Q: The target is the sporulation and cell division protein SsgA from Amycolatopsis: MVMTQVRFPCSVWLLGRGTVEGFWEYSTADPWAVTLHLDGQRWIFARELLRAGLAEPAGDGDVQVMPDTGGNPRVLNVLLRSPSGAARLPVARDTVASLLEASYALVPAGCEAAAVDWPAEWARLADTGPAAA

The starting design is an 81-residue minibinder: MSKEEIRKIIEKAYKDIEKELEDFSPYTKRVLGRFLNEVKTGKFDRRKFAAKVERPEDADDQARVFRVLVYFAELEEELKQ

The two are predicted to dock like this:
């Protein structure tokens, strides 16, 4: 089985920290998800959340993605809540768009389930059950 | 595979995920637990999912739980007819 991933470097302004370097990552092993690696942290996003947020506000009270309407058109705002507080990630719109385009070239929308090795996933679930008891 | 067999597989997987969630941080348990409940009740919208990987060692398991939840949301839709 061939697993393919793409990475796009990015810089993100963090309130109280300034500019921090990181990268966006998509892997065909997790075809519904995009990961942001930033400041030693990882953030997992639904690919479709980022896609919808490029055009209009998407998400809910714990996670929101939206263009910086009325502000900088090159910015996509990602708002997240966690126990350590709220995070506002003003990311480069074009970088997210380019990553999503590359990801859809690898695994088109609606084809995500076919990219996953479900027999292996079922075997892994069976292996974790007894250990959890 | 019959609808009944699919339902049994899904229900077992829900229980296994619920047990696995106990091993995550309180934050990750809350986020993934909310999405699990949304899948079970037909309210899941994958356009709303995002989460911090609070502990680096959880990253792979967190991604796997998300992947499974999205797939079960699709199966739940198919079972509605």
């Amino acid at each position: 089985m061939v697993m393919t991933q793409v990475r796009f470097p990015c810089s993100v302004w963090l309130l109280g920290r300034g500019t921090v370097e990181g990268f966006w990552e998509y892997s065909t092993a997790d075809p519904w998800a995009v990961t942001l690696h930033l400041d030693g942290q990882r953030w997992i996003f639904a690919r479709e959340l980022l896609r919808a947020g490029l055009a209009e506000p998407a998400g809910d009270g714990d996670v929101q993605v939206m263009p910086d309407t009325g502000g900088n058109p090159r910015v996509l705002n990602v708002l997240l809540r966690s126990p350590s507080g709220a995070a506002r990630l003003p990311v480069a719109r074009d970088t997210v768009a380019s990553l999503l385009e590359a990801s859809y070239a690898l695994v088109p929308a609606g084809c995500e389930a076919a990219a996953v090795d479900w027999p292996a996933e079922w075997a892994r679930l069976a292996d974790t059950g007894p250990a959890a008891a | 595979m019959s609808k009944e067999e699919i339902r049994k597989i899904i229900e077992k997987a829900y229980k296994d995920i619920e047990k696995e969630l106990e091993d995550f941080s309180p934050y990750t348990k809350r986020v993934l637990g909310r999405f699990l409940n949304e899948v079970k009740t037909g309210k899941f919208d994958r356009r709303k999912f995002a989460a911090k990987v609070e502990r680096p060692e959880d990253a792979d398991d967190q991604a796997r739980v998300f992947r499974v939840l999205v797939y079960f949301a699709e199966l739940e839709e198919e079972l509605k007819q």

Where does it sit?

A: It lies along the target's strand from Q41 to A46, and reaches the target's loops around W32, D60 and P83 and its helix bearing W118 and W122. The structures and binding effects are all predictions and may be mistaken. Each step makes swaps in the binder and is compared with the baseline, the best design so far.

Q: Binder K48 rests against target G59, while binder R67 forms salt bridges with target D30 and E121. Could K48E/R67Q weaken the predicted interaction?

A: Yes, it likely weakens it greatly, and no reliable bound arrangement emerges. Losing positive charge beside an acidic surface is a plausible cause, though neither swap is isolated.

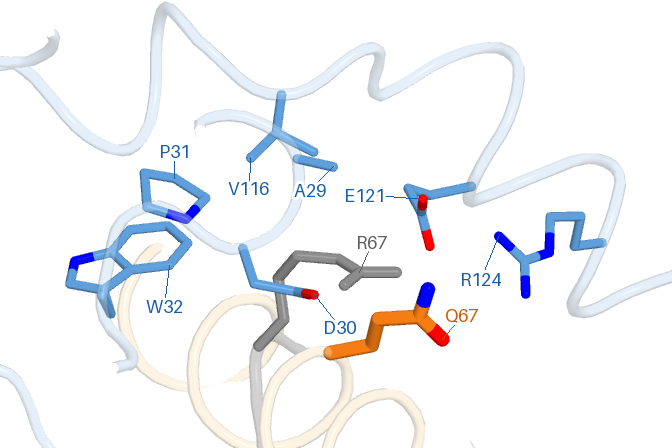
R67Q overlaid on the baseline's pose near target D30, W32 and E121, with the old side chain gray, the new one orange and target residues blue. These views use one predicted model apiece and draw its polar contacts as dashes; the discussion ignores those that don't recur across predictions.

Q: Binder Y27 leans on target P83. What's the verdict on Y27L?

A: Unfavourable, with weaker predicted binding. Leucine still meets target P83, but a flat aromatic ring may suit that proline better.

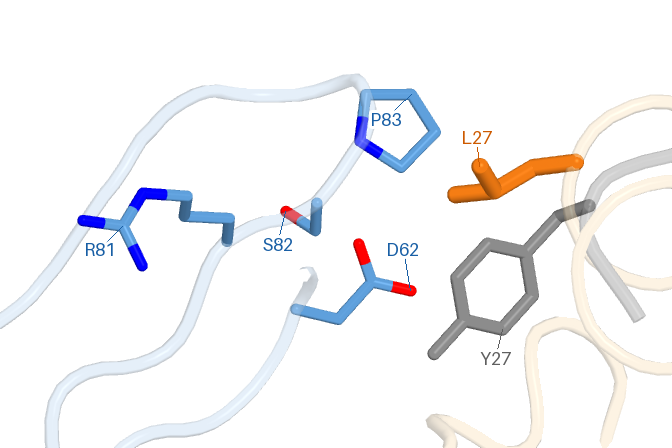
Y27L beside target S82 and P83.

Q: Binder V53 touches target R42 and I44, with a backbone hydrogen bond to the former. Would V53D be predicted to bind weaker than the baseline, or stronger?

A: Much weaker, most likely. The binder cannot be placed with confidence, perhaps because a charged group is costly against the nonpolar target I44.

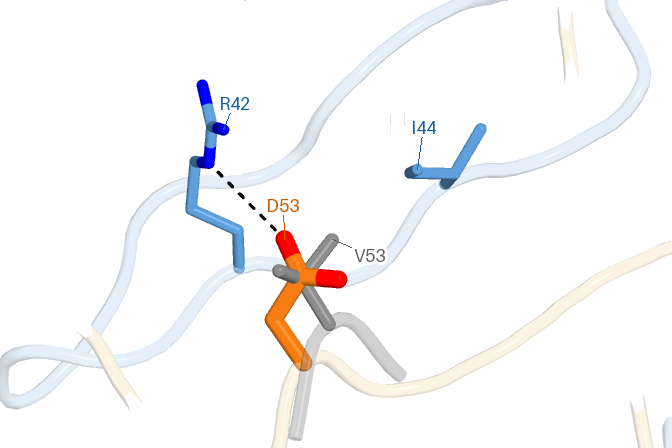
V53D beside target R42 and I44.

Q: Could K48G, at the lysine resting on target G59, weaken the modelled interaction?

A: Yes, it likely does. Glycine only grazes target D60 and V63. It gives up the side chain and its charge, and may also loosen the binder's loop.

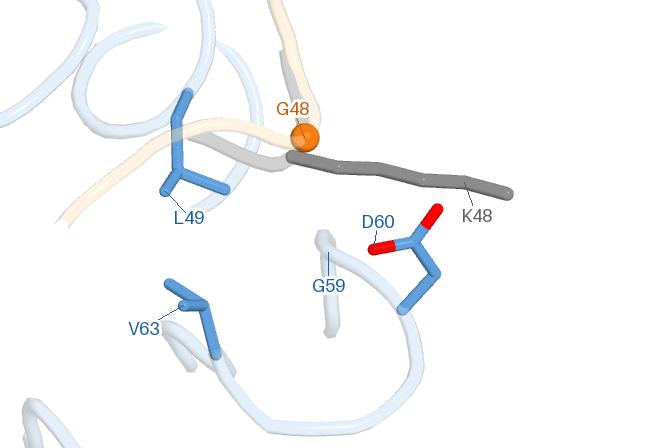
K48G near target G59, D60 and V63.

Q: Binder E54 only brushes target P83. What's the verdict on E54L?

A: Unfavourable, with far weaker binding expected and no dependable model of the complex. So slight a contact doesn't explain the loss.

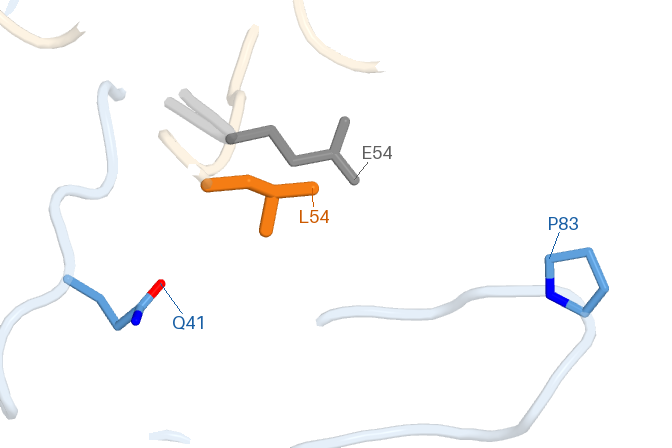
E54L near target Q41 and P83.

Q: Binder A63 just reaches target D30. Would A63N be expected to bind weaker or stronger?

A: Probably neither; roughly equal. Asparagine makes fuller contact with target D30 to no evident benefit, so the baseline stays.

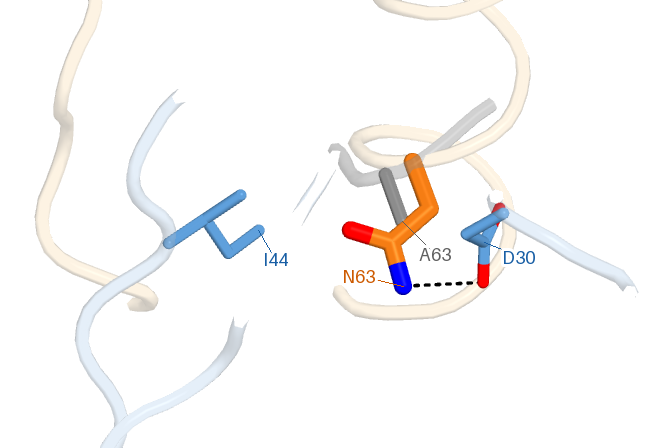
A63N near target D30 and I44.

Q: Binder R34 pairs with target D60, and binder R67 with target D30 and E121. Could R34K/R67N weaken the predicted interaction?

A: Yes, it likely weakens it sharply, leaving the binder's placement uncertain. Lysine preserves the positive charge and asparagine doesn't, which makes R67N the likelier cause, but this step can't separate them.

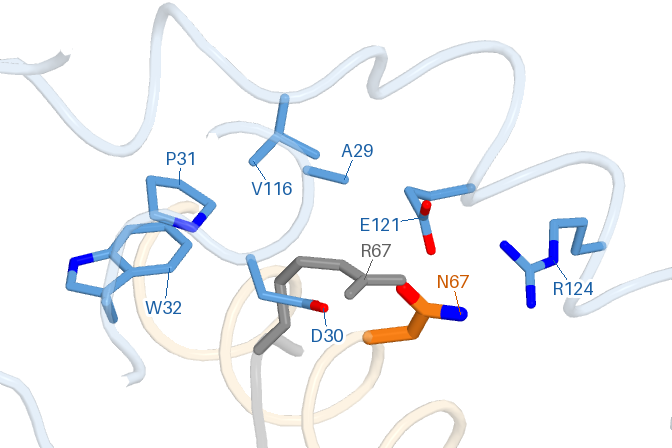
R67N overlaid on the baseline's pose near target D30, W32 and E121.

Q: Binder E74 skims target W32 and A113. What's the verdict on E74V?

A: Neutral. Predicted binding is about unchanged. Valine settles against target W32, and binder F72 shifts from target W122 to L125, apparently with no net gain. The starting design remains the baseline.

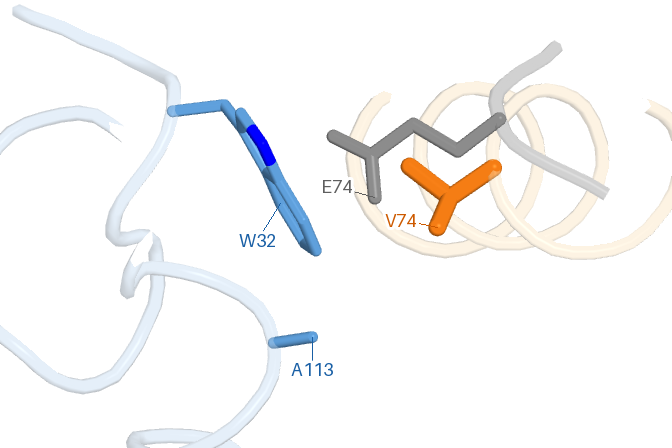
E74V near target W32 and A113.

Q: Binder E20, on the first helix, has no lasting target contact. Would E20K be predicted to bind weaker or stronger?

A: Much stronger, most likely, and it becomes the baseline. Lysine lies against target L125, binder R64 gains a salt bridge with target E121, and binder V68 meets target W122. Lysine's long hydrocarbon stem may help seat the binder on this target helix.

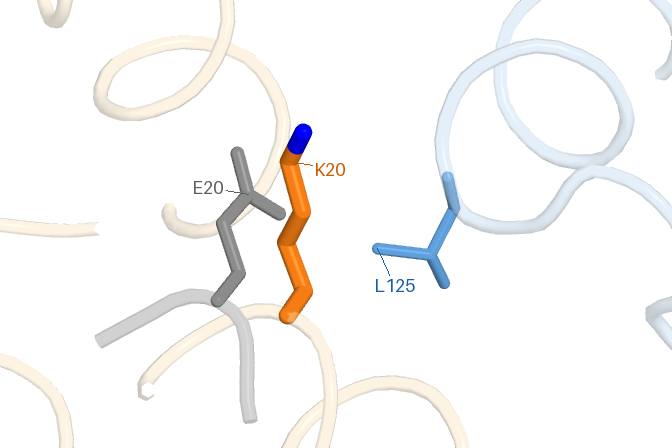
E20K beside target L125.

Q: Binder F66 sits against target W32. Could F66L weaken the computed interaction?

A: Unlikely; it should stay similar. Leucine contacts target I44 instead, perhaps trading one nonpolar contact for another. The swap isn't kept.

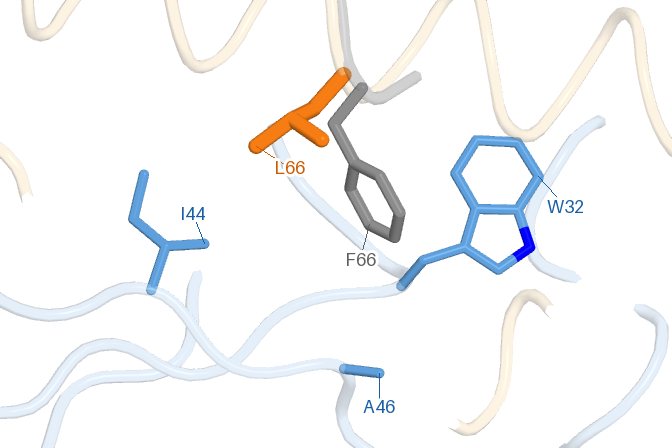
F66L near target W32, I44 and A46.

Q: Binder R67 bridges target D30 and E121 and lies against target W32 and V116. What's the verdict on R67N alone?

A: Unfavourable, with far weaker predicted binding. Asparagine touches target W32 and hydrogen-bonds to the backbone of target A29, but loses both salt bridges. A need for a long, positive side chain would also fit the two earlier double swaps.

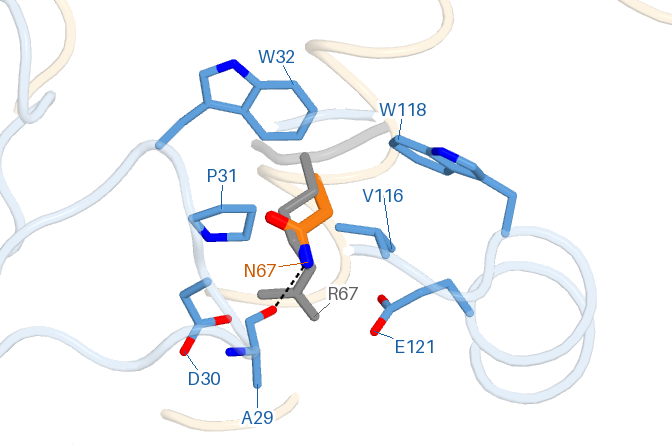
R67N among target A29, D30, W32 and E121.

Q: Binder V65 makes glancing contact with target L125. Would V65L be expected to bind weaker or stronger?

A: Probably neither. Leucine also hardly reaches target L125, which suggests a peripheral position, and valine stays.

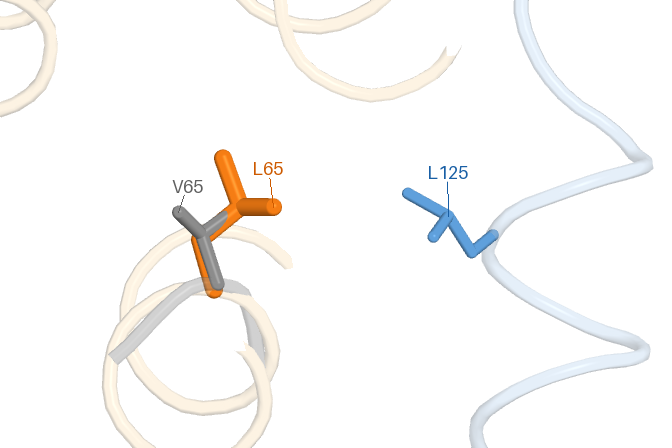
V65L near target L125.

Q: Binder A51 shares a backbone hydrogen bond with target I44. Could A51V weaken the predicted interaction?

A: Unlikely; it should strengthen it, and it joins the baseline. Valine keeps the bond and adds side-chain contact with target I44, while binder I9 and A13 reach target W122. Its branched, nonpolar shape probably suits both the strand and its neighbour.

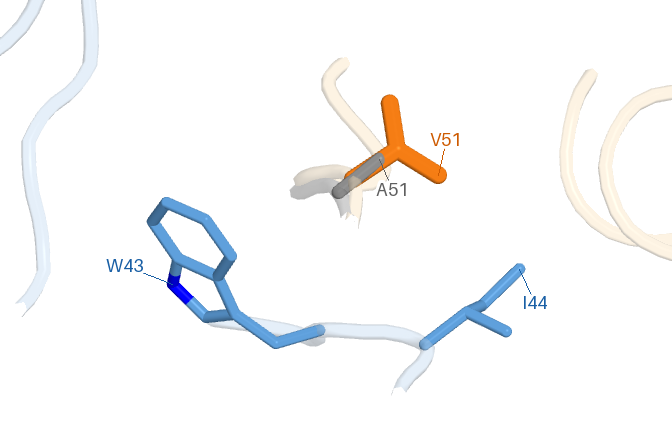
A51V beside target W43 and I44.

Q: With binder V51 now against target I44, what's the verdict on V51R?

A: Unfavourable, with much weaker binding expected. Arginine keeps both interactions with target I44, but binder I9 and A13 leave target W122. A long, charged side chain here may disturb how the binder sits.

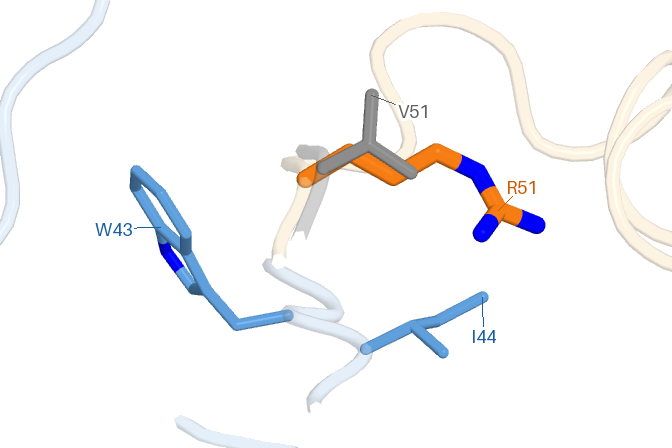
V51R beside target W43 and I44.

Q: Binder R34 pairs with target D60, and binder F72 rests on target W122. Would R34K/F72L be predicted to bind weaker or stronger?

A: Stronger, most likely, and both swaps are carried forward. Lysine retains the salt bridge, while leucine only grazes target W122. Binder K19 reaches target T128, and binder K20 hydrogen-bonds to the backbone of target R124. The binder's first helix may settle better, but neither swap can be credited alone.

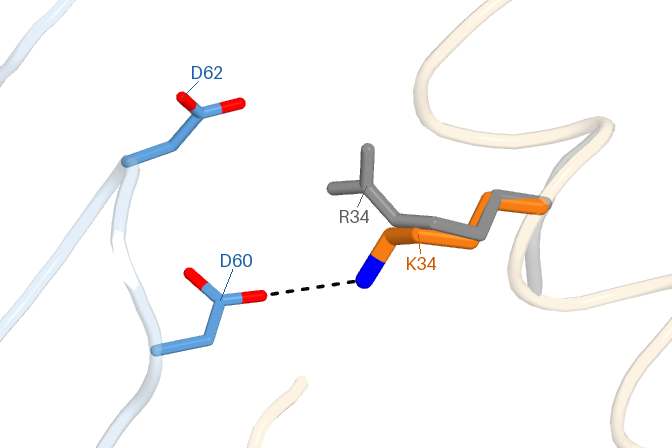
R34K near target D60 and D62.

Q: Binder V53 still contacts target R42 and I44. Could V53Y weaken the modelled interaction?

A: Yes, it likely weakens it. Tyrosine keeps those contacts and adds target T35, but binder F66 leaves target W32 and binder K20 loses its bond to target R124. The bulky ring may shift the binder.

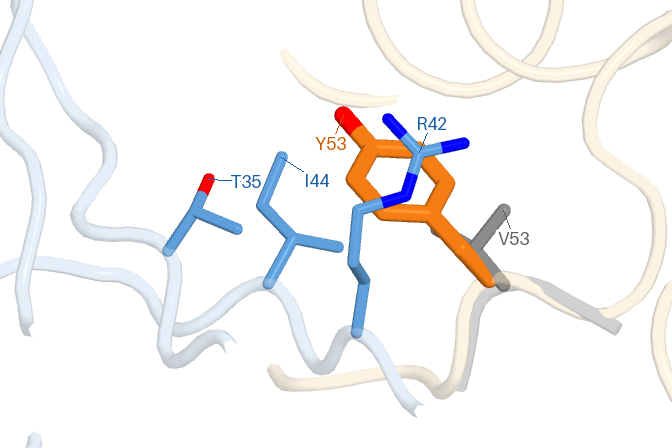
V53Y near target T35, R42 and I44.

Q: Binder R64 lies along target E121, R124 and L125, forming a salt bridge with the first. What's the verdict on V53I/R64K, which also replaces the valine beside target I44?

A: Unfavourable, with weaker predicted binding. Both new residues keep the old contacts, yet binder K20 loses its hold on target R124, L125 and D127. That may be the cost, though either swap could be responsible.

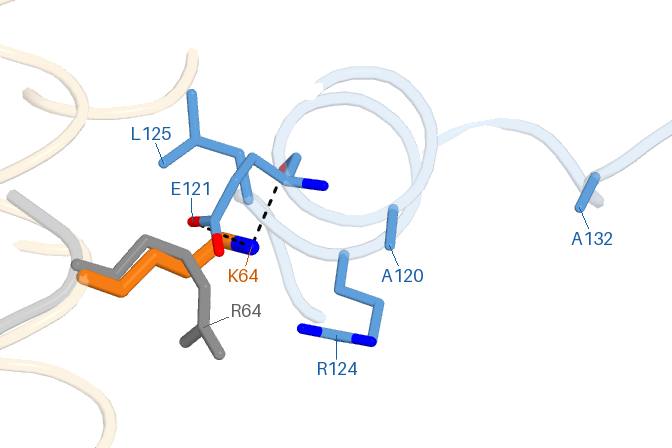
R64K near target E121, R124 and L125.

Q: Binder E57 has no stable target contact, and binder R64 pairs with target E121. Would E57H/R64P be expected to bind weaker or stronger?

A: Much weaker, most likely. Histidine makes no lasting contact either, while proline touches only target R124. Proline forfeits the salt bridge and may distort the binder's third helix, although E57H could contribute.

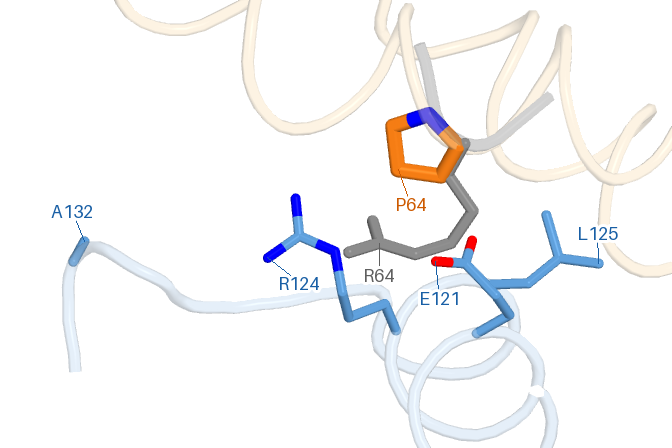
R64P near target E121, R124 and L125.

Q: Which design comes out best overall?

A: The one carrying E20K/R34K/A51V/F72L. It is predicted to bind far better than the start, with a confidently modelled interface. Its sequence is: MSKEEIRKIIEKAYKDIEKKLEDFSPYTKRVLGKFLNEVKTGKFDRRKFAVKVERPEDADDQARVFRVLVYLAELEEELKQ

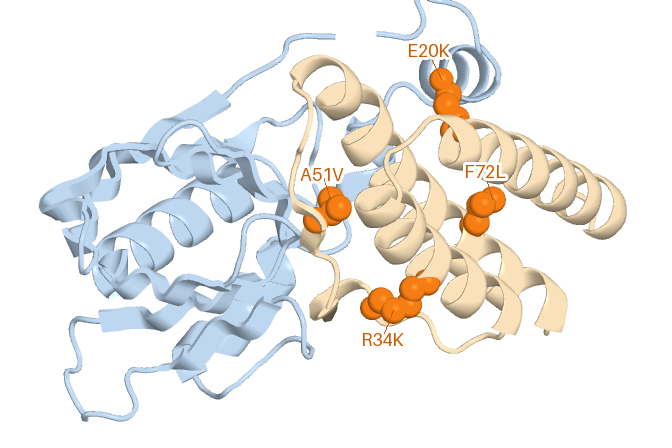
The final complex, with the target pale blue, the binder pale orange and side chains that differ from the start as orange spheres.

Q: So what does this target want from a binder?

A: The predictions favour backbone pairing of binder F49, V51 and V53 with target A46, I44 and R42, with compact, nonpolar valines at 51 and 53. They favour positive side chains facing the target's acids: arginine at binder 67 for target D30 and E121 above all, and probably binder R64 for target E121 and binder K34 for target D60. They also prefer lysine at binder 20 against target L125, and tyrosine at binder 27 against target P83. Binder F66, V68, V70 and Y71 cover target W32, W118 and W122 with largely nonpolar surface.

The predictions disfavour arginine at binder 51, negative charge or bulk at 53, and a neutral amide at 67, along with glycine at 48, leucine at 27 or 54, and probably proline at 64.